# Designing a Small Binder for a DUF218 Domain Protein

The target is a bacterial DUF218 domain-containing protein, and the sequence used here may be only one domain of it. The binder is a 64-residue minibinder built from three helices and a short C-terminal tail.

Target sequence: MKYSAIIVLANLMDREGFLNEETSRRMDLAIEEFNKDKAPWMITCGWDYRDDSSIKIADAMKKYAKEKNIPVDRIIVELNSRDTVGDAIFTKNNIVKNKEWKKILVVTSDYHVDRTRKIFEFVYGDQYHIDVIGSETEQKNELKINEERSLNKFYETFEGIESGSDDLIKNRLIDKHPFYNGEIYSKVCF

The site combines helices and loops. Target residues Leu12, Trp47, Tyr49, Phe179 and Tyr185 offer greasy and aromatic surface. Around them sit charges: Arg50, Asp51 and Asp52 in one loop, Arg149 and Lys153 on a helix, and Glu183 near the C-terminus.

Starting binder sequence: MERREMTEEEFFELVRELRRRFSSPRFRHASASARKRIIRAVLREFGFSDSSEYRILQDLDFGF

Computed backbone of the complex, before any changes:
């Protein structure tokens, strides 16, 4: 198979765990690639970000894939990730590097492909082959501007950190990233 | 008094207003935690659900 795994990034869900249209489109693209035998594993990502629900979006995405006849024993959930850099850090450190997997397909939305590729390549390092594809979306201009700002914030936060250096990257995340360092949400421990 | 979800138009308008406030002299040096408290207070003032807080924080570049 061309890849060891397909990683699917979350957008949003409602309080009952029904995926929004954008997340559903990402899942549909990932399912299509899985059904083409591009990889034997699917990884879904995302935490319980809603204050009105205990549902973790990675679990809601797994349920969506199950309803589309993906075997549940081929789906791994990553439940700690709170944003795109977390998707890369937690999938690498909790799943991918503990296996002899070197080729990863990442599925996101079309406007998000460039930032996703840059983040995953930085986090994973040059020992991995990362391809990123995106499902089609209807609104790109405001999303494109937001992508540029978020990418600049990523570069600022990880300035001076060597690509692929897991301990340095994890330490910078829990030191400087407001989603993980205790400033906005609870501090993460590795 | 149940709070409601923002429409997409309301969301974009609120994010734009929050950017303007956080650029002002009063708030431009506010900590991330202070900004989160301000966001939650604004959501509650206008009767919106706190469930939008995560998405607002993402759009304000606290997540990336």
């Amino acid at each position: 198979m061309k890849y060891s795994a397909i990683i699917v990034l979350a957008n949003l869900m409602d309080r009952e765990g029904f995926l929004n249209e954008e997340t559903s489109r990402r899942m549909d693209l990932a399912i299509e690639e899985f059904n083409k035998d591009k990889a034997p594993w699917m990884i879904t990502c995302g935490w319980d970000y809603r204050d009105d629900s205990s549902i973790k979006i990675a679990d809601a995405m797994k349920k969506y894939a199950k309803e589309k006849n993906i075997p549940v024993d081929r789906i791994i959930v990553e439940l700690n990730s709170r944003d795109t850099v977390g998707d890369a850090i937690f999938t690498k450190n909790n799943i991918v590097k503990n296996k002899e997997w070197k080729k990863i397909l990442v599925v996101t939305s079309d406007y998000h492909v460039d930032r996703t590729r840059k983040i995953f390549e930085f986090v994973y390092g040059d020992q991995y082959h990362i391809d990123v594809i995106g499902s089609e979306t209807e609104q790109k201009n405001e999303l494109k501007i937001n992508e540029e700002r978020s990418l600049n914030k990523f570069y600022e936060t990880f300035e001076g950190i060597e690509s692929g250096s897991d301990d340095l990257i994890k330490n910078r995340l829990i030191d400087k990233h407001p989603f993980y360092n205790g400033e906005i949400y609870s501090k993460v421990c590795f | 008094m149940e709070r409601r979800e923002m429409t997409e138009e309301e969301f974009f308008e609120l994010v734009r207003e929050l950017r303007r406030r956080f650029s002002s002299p009063r708030f431009r040096h506010a900590s991330a935690s202070a900004r989160k408290r301000i966001i939650r207070a604004v959501l509650r003032e206008f009767g919106f659900s706190d469930s939008s807080e995560y998405r607002i924080l993402q759009d304000l570049d606290f997540g990336f």

In the starting model, the binder's Tyr54 and Leu57, both on helix 3, cover much of the greasy surface. Its tail residue Phe64 reaches a pocket lined by the target's Val85, Phe154, Phe158 and His177. Every structure and every binding effect described here is computed, not measured in a laboratory.

Each mutant is compared with the baseline, meaning the best design so far. A replacement is carried forward only if it becomes part of a new baseline.

## 1. S51F: an aromatic ring near a charged loop

What happens when the small Ser51 of the binder's helix 3, facing the target's Arg50, Asp51 and Asp52, becomes phenylalanine?

Result: predicted binding is much weaker, and the baseline stays as it was. Ser51 only brushes those three target residues. The phenylalanine finds no lasting contact with the target at all. A likely reason is size: a large ring needs room, and this spot seems to offer it no partner.

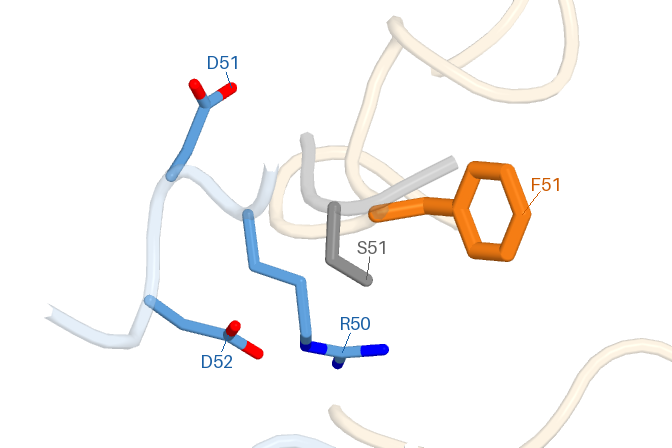
S51F in close-up, with the old side chain in gray, the new one in orange and the target's Arg50, Asp51 and Asp52 in blue. These views use one predicted model apiece and draw its polar contacts as dashes; the text follows the consensus of the predictions, so the two can differ.

## 2. D50F: a ring in place of a charge

Next door on helix 3, the binder's Asp50 sits close to the target's Asp51. What does a phenylalanine do there?

Result: computed binding goes up, and D50F joins the baseline. Before, two negative charges faced each other. Now the ring lies against the target's Asp51, although the binder's Asp59 loses its hydrogen bond to the target's Asn146. The gain probably comes at least partly from removing the repulsion between like charges.

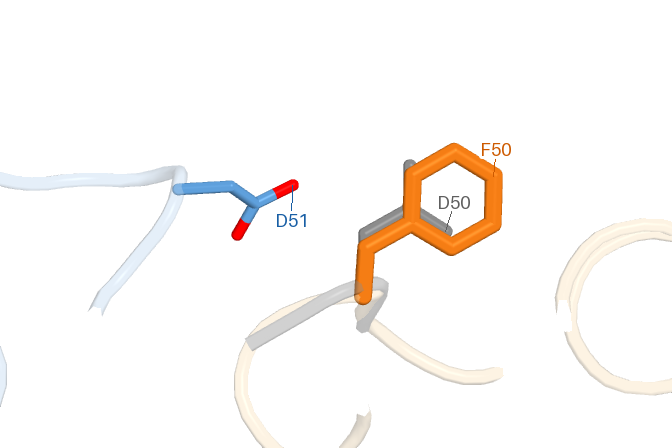
D50F beside the target's Asp51.

## 3. S51R: a long positive side chain

Position 51 comes up again, now with D50F in place. Can an arginine use the target's acidic loop?

Result: predicted binding is much weaker, so Ser51 stays. The arginine does form a salt bridge with the target's Asp52, but it also lies against the target's Arg50, which carries the same positive charge. That clash of charges may cost something. Phenylalanine has no charge and also fared badly here, so sheer size is the simpler inference for both.

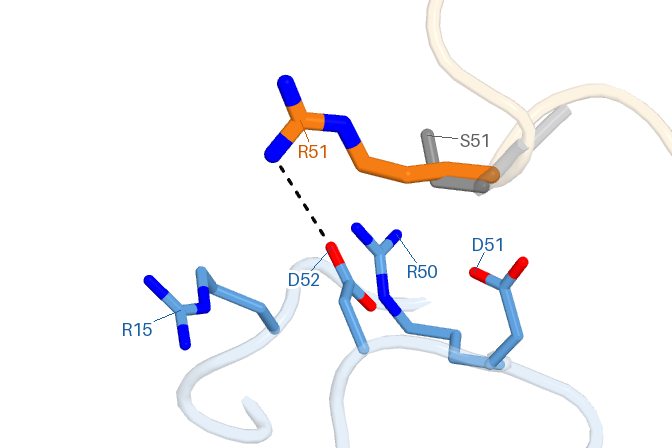
S51R with the target's Arg15, Arg50, Asp51 and Asp52.

## 4. D61G: removing a side chain

In the loop after helix 3, the binder's Asp61 makes a salt bridge with the target's Arg149 and a hydrogen bond to its Ser150. How much is lost if glycine takes its place?

Result: predicted binding is essentially unchanged, and the baseline keeps Asp61. Glycine leaves only a glancing contact with the target's Lys153, while the binder's Asp59 regains a hydrogen bond to Asn146. That regained bond may offset part of the loss. In this model, at least, the salt bridge does not appear to be decisive.

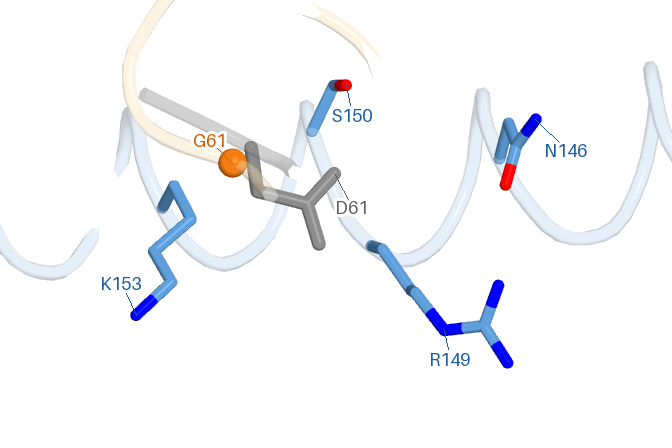
D61G with the target's Asn146, Arg149, Ser150 and Lys153.

## 5. F50T: a small polar group instead of the ring

Does position 50 of the binder need its new phenylalanine, or would a threonine serve?

Result: computed binding holds level, and Phe50 remains in the baseline. The ring's contact with the target's Asp51 gives way to a hydrogen bond from threonine to that same residue. Both side chains are uncharged, which fits the idea that avoiding a negative charge here matters more than having an aromatic ring.

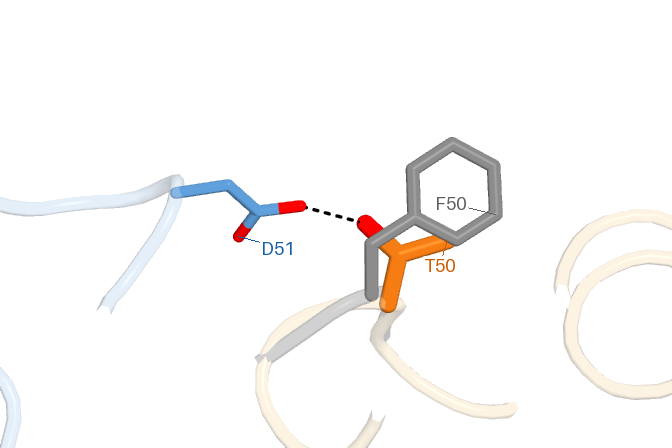
F50T beside the target's Asp51.

## 6. L57D: a charge on the greasy face

The binder's Leu57, on helix 3, rests against the target's Phe179 and Ile184. Can an aspartate hold that place?

Result: predicted binding is weaker, and Leu57 stays. Aspartate still touches Phe179 and gains a hydrogen bond to the target's Tyr185, but it loses Ile184. Elsewhere, the binder's Asp61 gives up its salt bridge with Arg149. A charged group is poorly suited to greasy neighbors, and one new hydrogen bond seems not to make up for that.

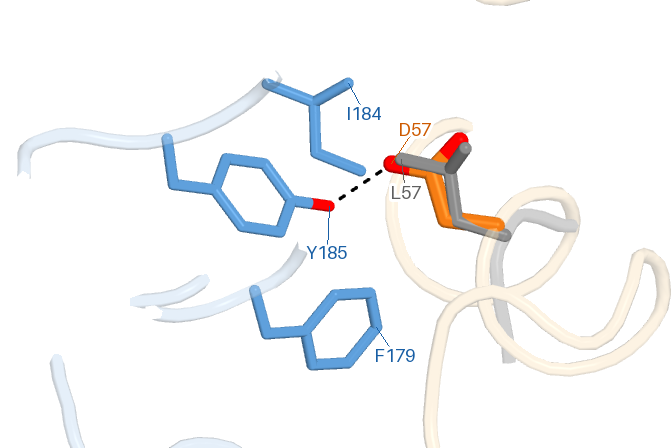
L57D with the target's Phe179, Ile184 and Tyr185.

## 7. F64Q: a polar end to the tail

Phe64, the binder's last residue, fills a largely greasy pocket, while its backbone bonds to the target's Asp83, Thr84 and Val85. What if the ring becomes a glutamine?

Result: computed binding barely moves, and the baseline keeps Phe64. All the backbone hydrogen bonds survive. Glutamine loses contact with Ser150 and Phe158 but adds a hydrogen bond to the target's Thr157. The preserved backbone bonds may explain why such a large change in side chain is tolerated.

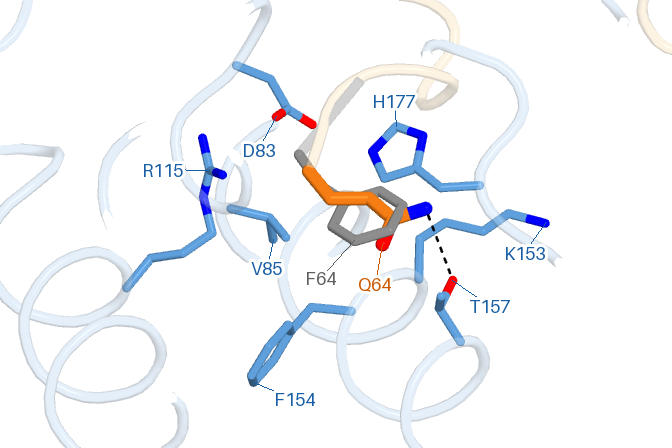
F64Q with the target's Asp83, Val85, Arg115, Lys153, Phe154, Thr157 and His177.

## 8. R40Y: trading charge for a ring at the edge

The binder's Arg40, on helix 2, sits at the rim of the interface and only grazes the target's Asp51. Would a tyrosine do as well?

Result: predicted binding is weaker, and Arg40 stays. Tyrosine grazes Asp51 just as lightly, and the binder's Leu57 even picks up contact with the target's Tyr185. The listed contacts therefore do not account for the drop. One possibility is the loss of a positive charge near a negative target residue.

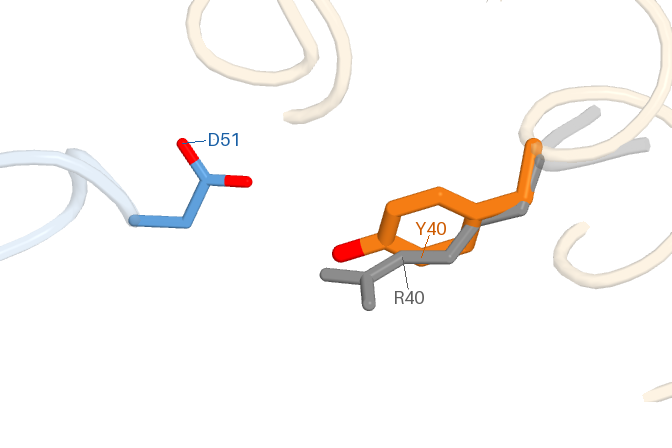
R40Y near the target's Asp51.

## 9. L57N: polar but uncharged

If the charge was the trouble with aspartate at position 57, does asparagine, similar in size but neutral, avoid it?

Result: computed binding goes down sharply, and Leu57 stays again. Asparagine makes the same local contacts as aspartate did: it touches the target's Phe179, bonds to Tyr185 and loses Ile184. New salt bridges from the binder's Glu5 and Arg16 do not rescue it. Charge alone is therefore not the problem; polarity against a greasy surface is the likelier one.

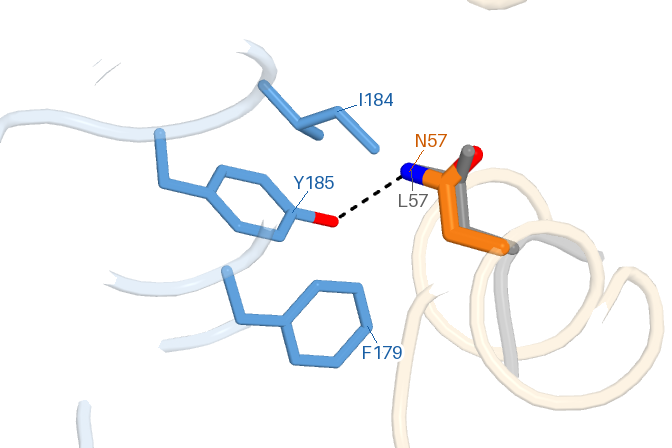
L57N with the target's Phe179, Ile184 and Tyr185.

## 10. S33D: an acid near an acid

The binder's Ser33, on helix 2, lightly touches the target's Glu183. What does an aspartate do there?

Result: predicted binding is weaker, and Ser33 is kept. The contact stays just as slight as before, so its extent explains nothing. What changes is the charge: a negative side chain now sits near the target's negative Glu183, and mild repulsion is a reasonable inference.

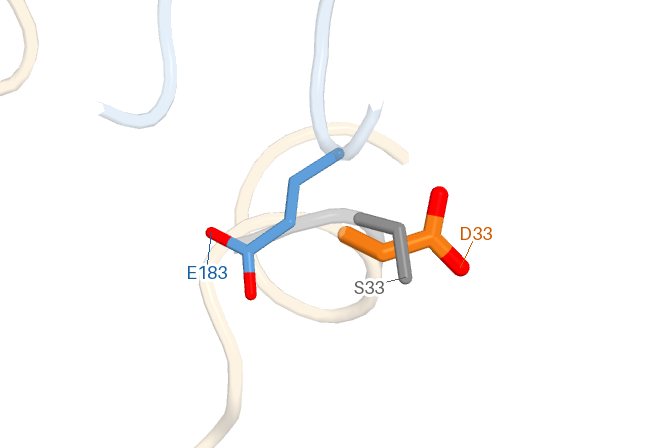
S33D near the target's Glu183.

## 11. Y54T: shrinking the central aromatic

Tyr54, on the binder's helix 3, touches the target's Leu12, Trp47, Tyr49, Arg82, Phe179 and Tyr185, and also bonds to the backbone of Arg82. How much of this can a threonine replace?

Result: computed binding falls steeply, and Tyr54 stays. Threonine keeps only Tyr49 and Phe179, plus a hydrogen bond to Tyr185. The binder gains salt bridges at Glu5 and Arg16 but loses the one at Asp61. The small side chain most likely cannot cover the surface that the tyrosine ring does.

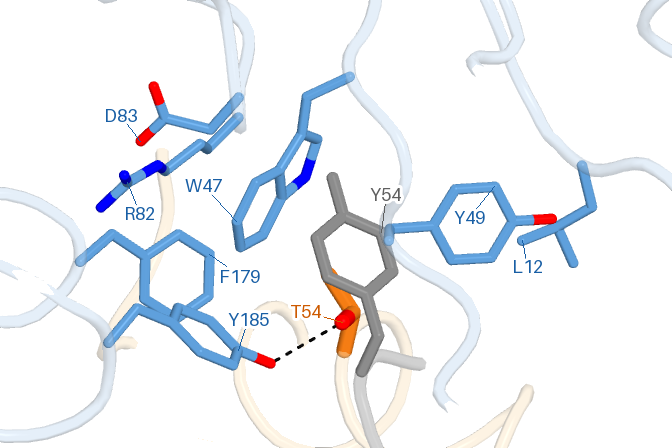
Y54T with the target's Leu12, Trp47, Tyr49, Arg82, Asp83, Phe179 and Tyr185.

## 12. G63M: bulk in the tail

Gly63 lies between two of the binder's phenylalanines, with light contact to the target's Asp83, Ser150, His177 and Phe179. Can a methionine add useful greasy contact?

Result: predicted binding is much weaker, and Gly63 stays. Methionine does settle against Asp83 and Phe179. However, the neighboring Phe62 of the binder loses its own contact with Phe179, and Asp61 loses its salt bridge with Arg149. The added bulk probably displaces neighbors that were already well placed.

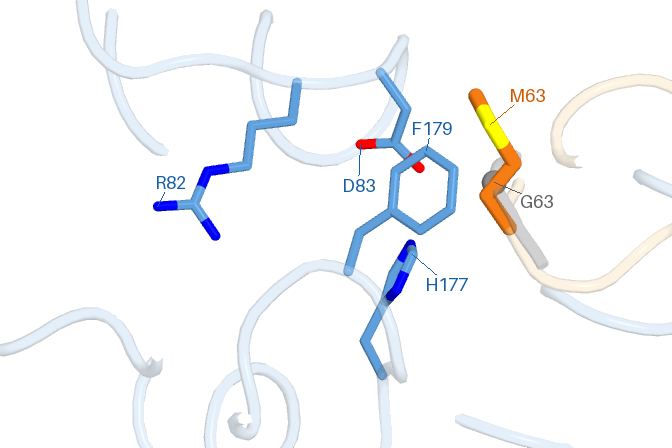
G63M with the target's Arg82, Asp83, His177 and Phe179.

## 13. D61E: the same charge, a longer arm

Glycine has already been tried at position 61. What if the binder's Asp61 keeps its negative charge but grows longer, as glutamate?

Result: predicted binding is stronger, and D61E joins D50F in the baseline. The modelled salt bridge with Arg149 and the bond to Ser150 disappear, yet glutamate lies against both Arg149 and Lys153 of the target. The binder's Gln58 also gains a hydrogen bond to the backbone of Arg82. The longer side chain probably helps by bringing its negative charge near two positive residues.

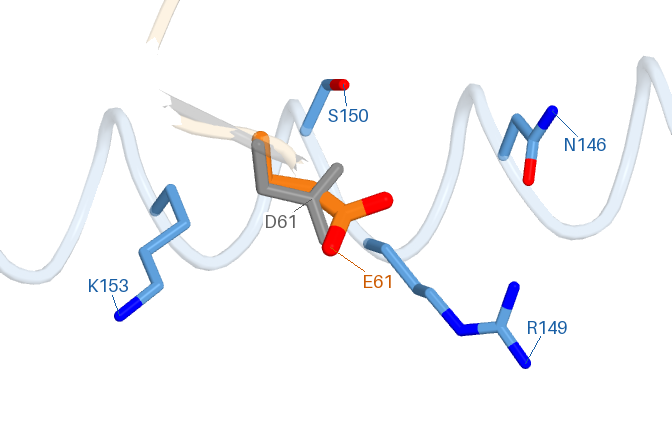
D61E with the target's Asn146, Arg149, Ser150 and Lys153.

## 14. Q58R: testing the neighbor

Gln58, on the binder's helix 3, now bonds to the backbone of the target's Arg82 and rests against Phe179. Does an arginine disturb this?

Result: computed binding stays about where it was, and the baseline keeps Gln58. The hydrogen bond is gone, and arginine has only faint contact with the target's Asn11, Leu12 and Phe179. Gln58's contacts thus look dispensable in the model, though they do not show what makes up for them.

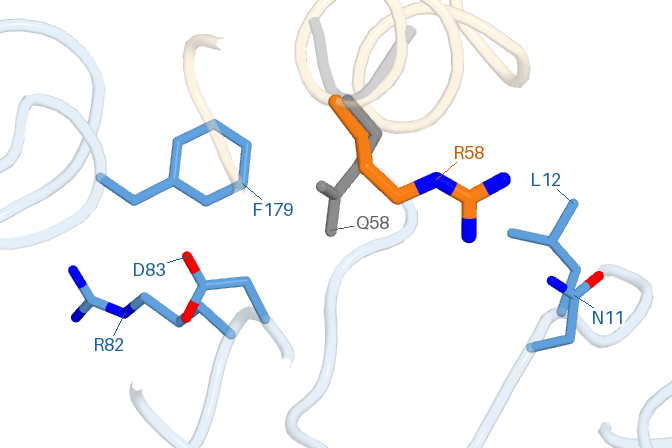
Q58R with the target's Asn11, Leu12, Arg82, Asp83 and Phe179.

## 15. E2D: a change away from the interface

Glu2 lies in the loop at the binder's start, without lasting contact to the target. Does shortening it to aspartate matter?

Result: predicted binding shows no real change, and Glu2 stays. Neither side chain holds on to the target, and both carry the same negative charge, so a flat outcome is unsurprising.

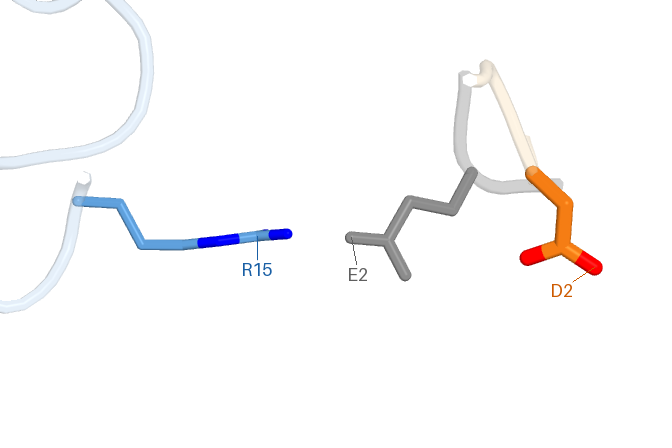
E2D, with the target's Arg15 shown.

## 16. L57V: greasy but smaller

Polar groups have been tried at position 57. Will valine, which is greasy like leucine but shorter, do the job?

Result: computed binding drops a great deal, and Leu57 stays. Valine still touches the target's Phe179 and Ile184, so the local contacts look intact. The binder's Gln58 loses its bond to the Arg82 backbone, but Q58R lost that too at little cost. Leucine's extra size is the likeliest difference, though the contacts do not explain so large a drop.

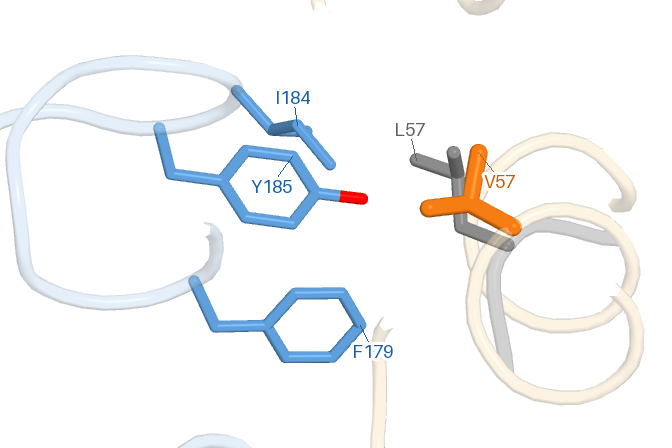
L57V with the target's Phe179, Ile184 and Tyr185.

## The final design

The best design is the last baseline, which carries two replacements, D50F and D61E. Its binding is predicted to be stronger than that of the starting binder.

Final binder sequence: MERREMTEEEFFELVRELRRRFSSPRFRHASASARKRIIRAVLREFGFSFSSEYRILQDLEFGF

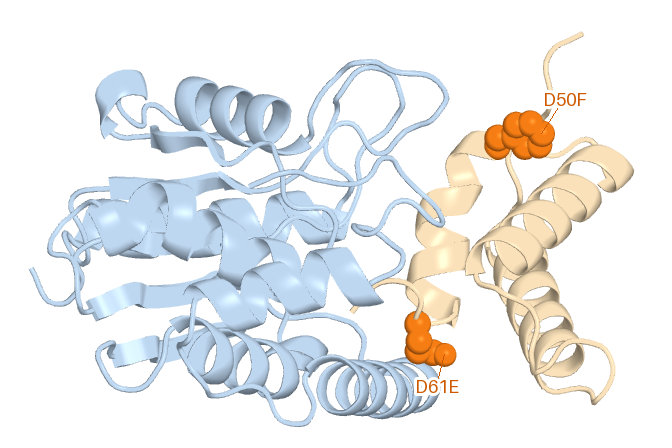
The whole final complex, with the target in pale blue, the binder in pale orange, and the side chains that differ from the start, Phe50 and Glu61, as orange spheres.

## What this target wants from a binder

The predictions favor a greasy, well-filled center. Position 54 calls for a broad aromatic that spans the target's Leu12, Trp47, Tyr49, Phe179 and Tyr185; threonine is too small. Position 57 calls for leucine, since aspartate, asparagine and valine all lose out, whether polar or merely smaller.

Around that center, charge and space matter. Near the target's Asp51, position 50 does better with an uncharged side chain, either phenylalanine or threonine, than with aspartate. At position 61, glutamate near Arg149 and Lys153 is favored over aspartate or glycine, though the new Gln58 contact came along with it. The predictions also disfavor an acid at position 33, near Glu183, and the loss of arginine at position 40, for less certain reasons.

Positions 51 and 63 are best kept small: both large side chains tried at 51, and methionine at 63, are predicted to be costly. The tail's backbone bonds to Asp83, Thr84 and Val85 are worth preserving, while the side chain at position 64 appears more flexible, as does the one at 58. Above all, a new contact is not a gain in itself: several mutants here form fresh salt bridges or hydrogen bonds and are still predicted to bind less well.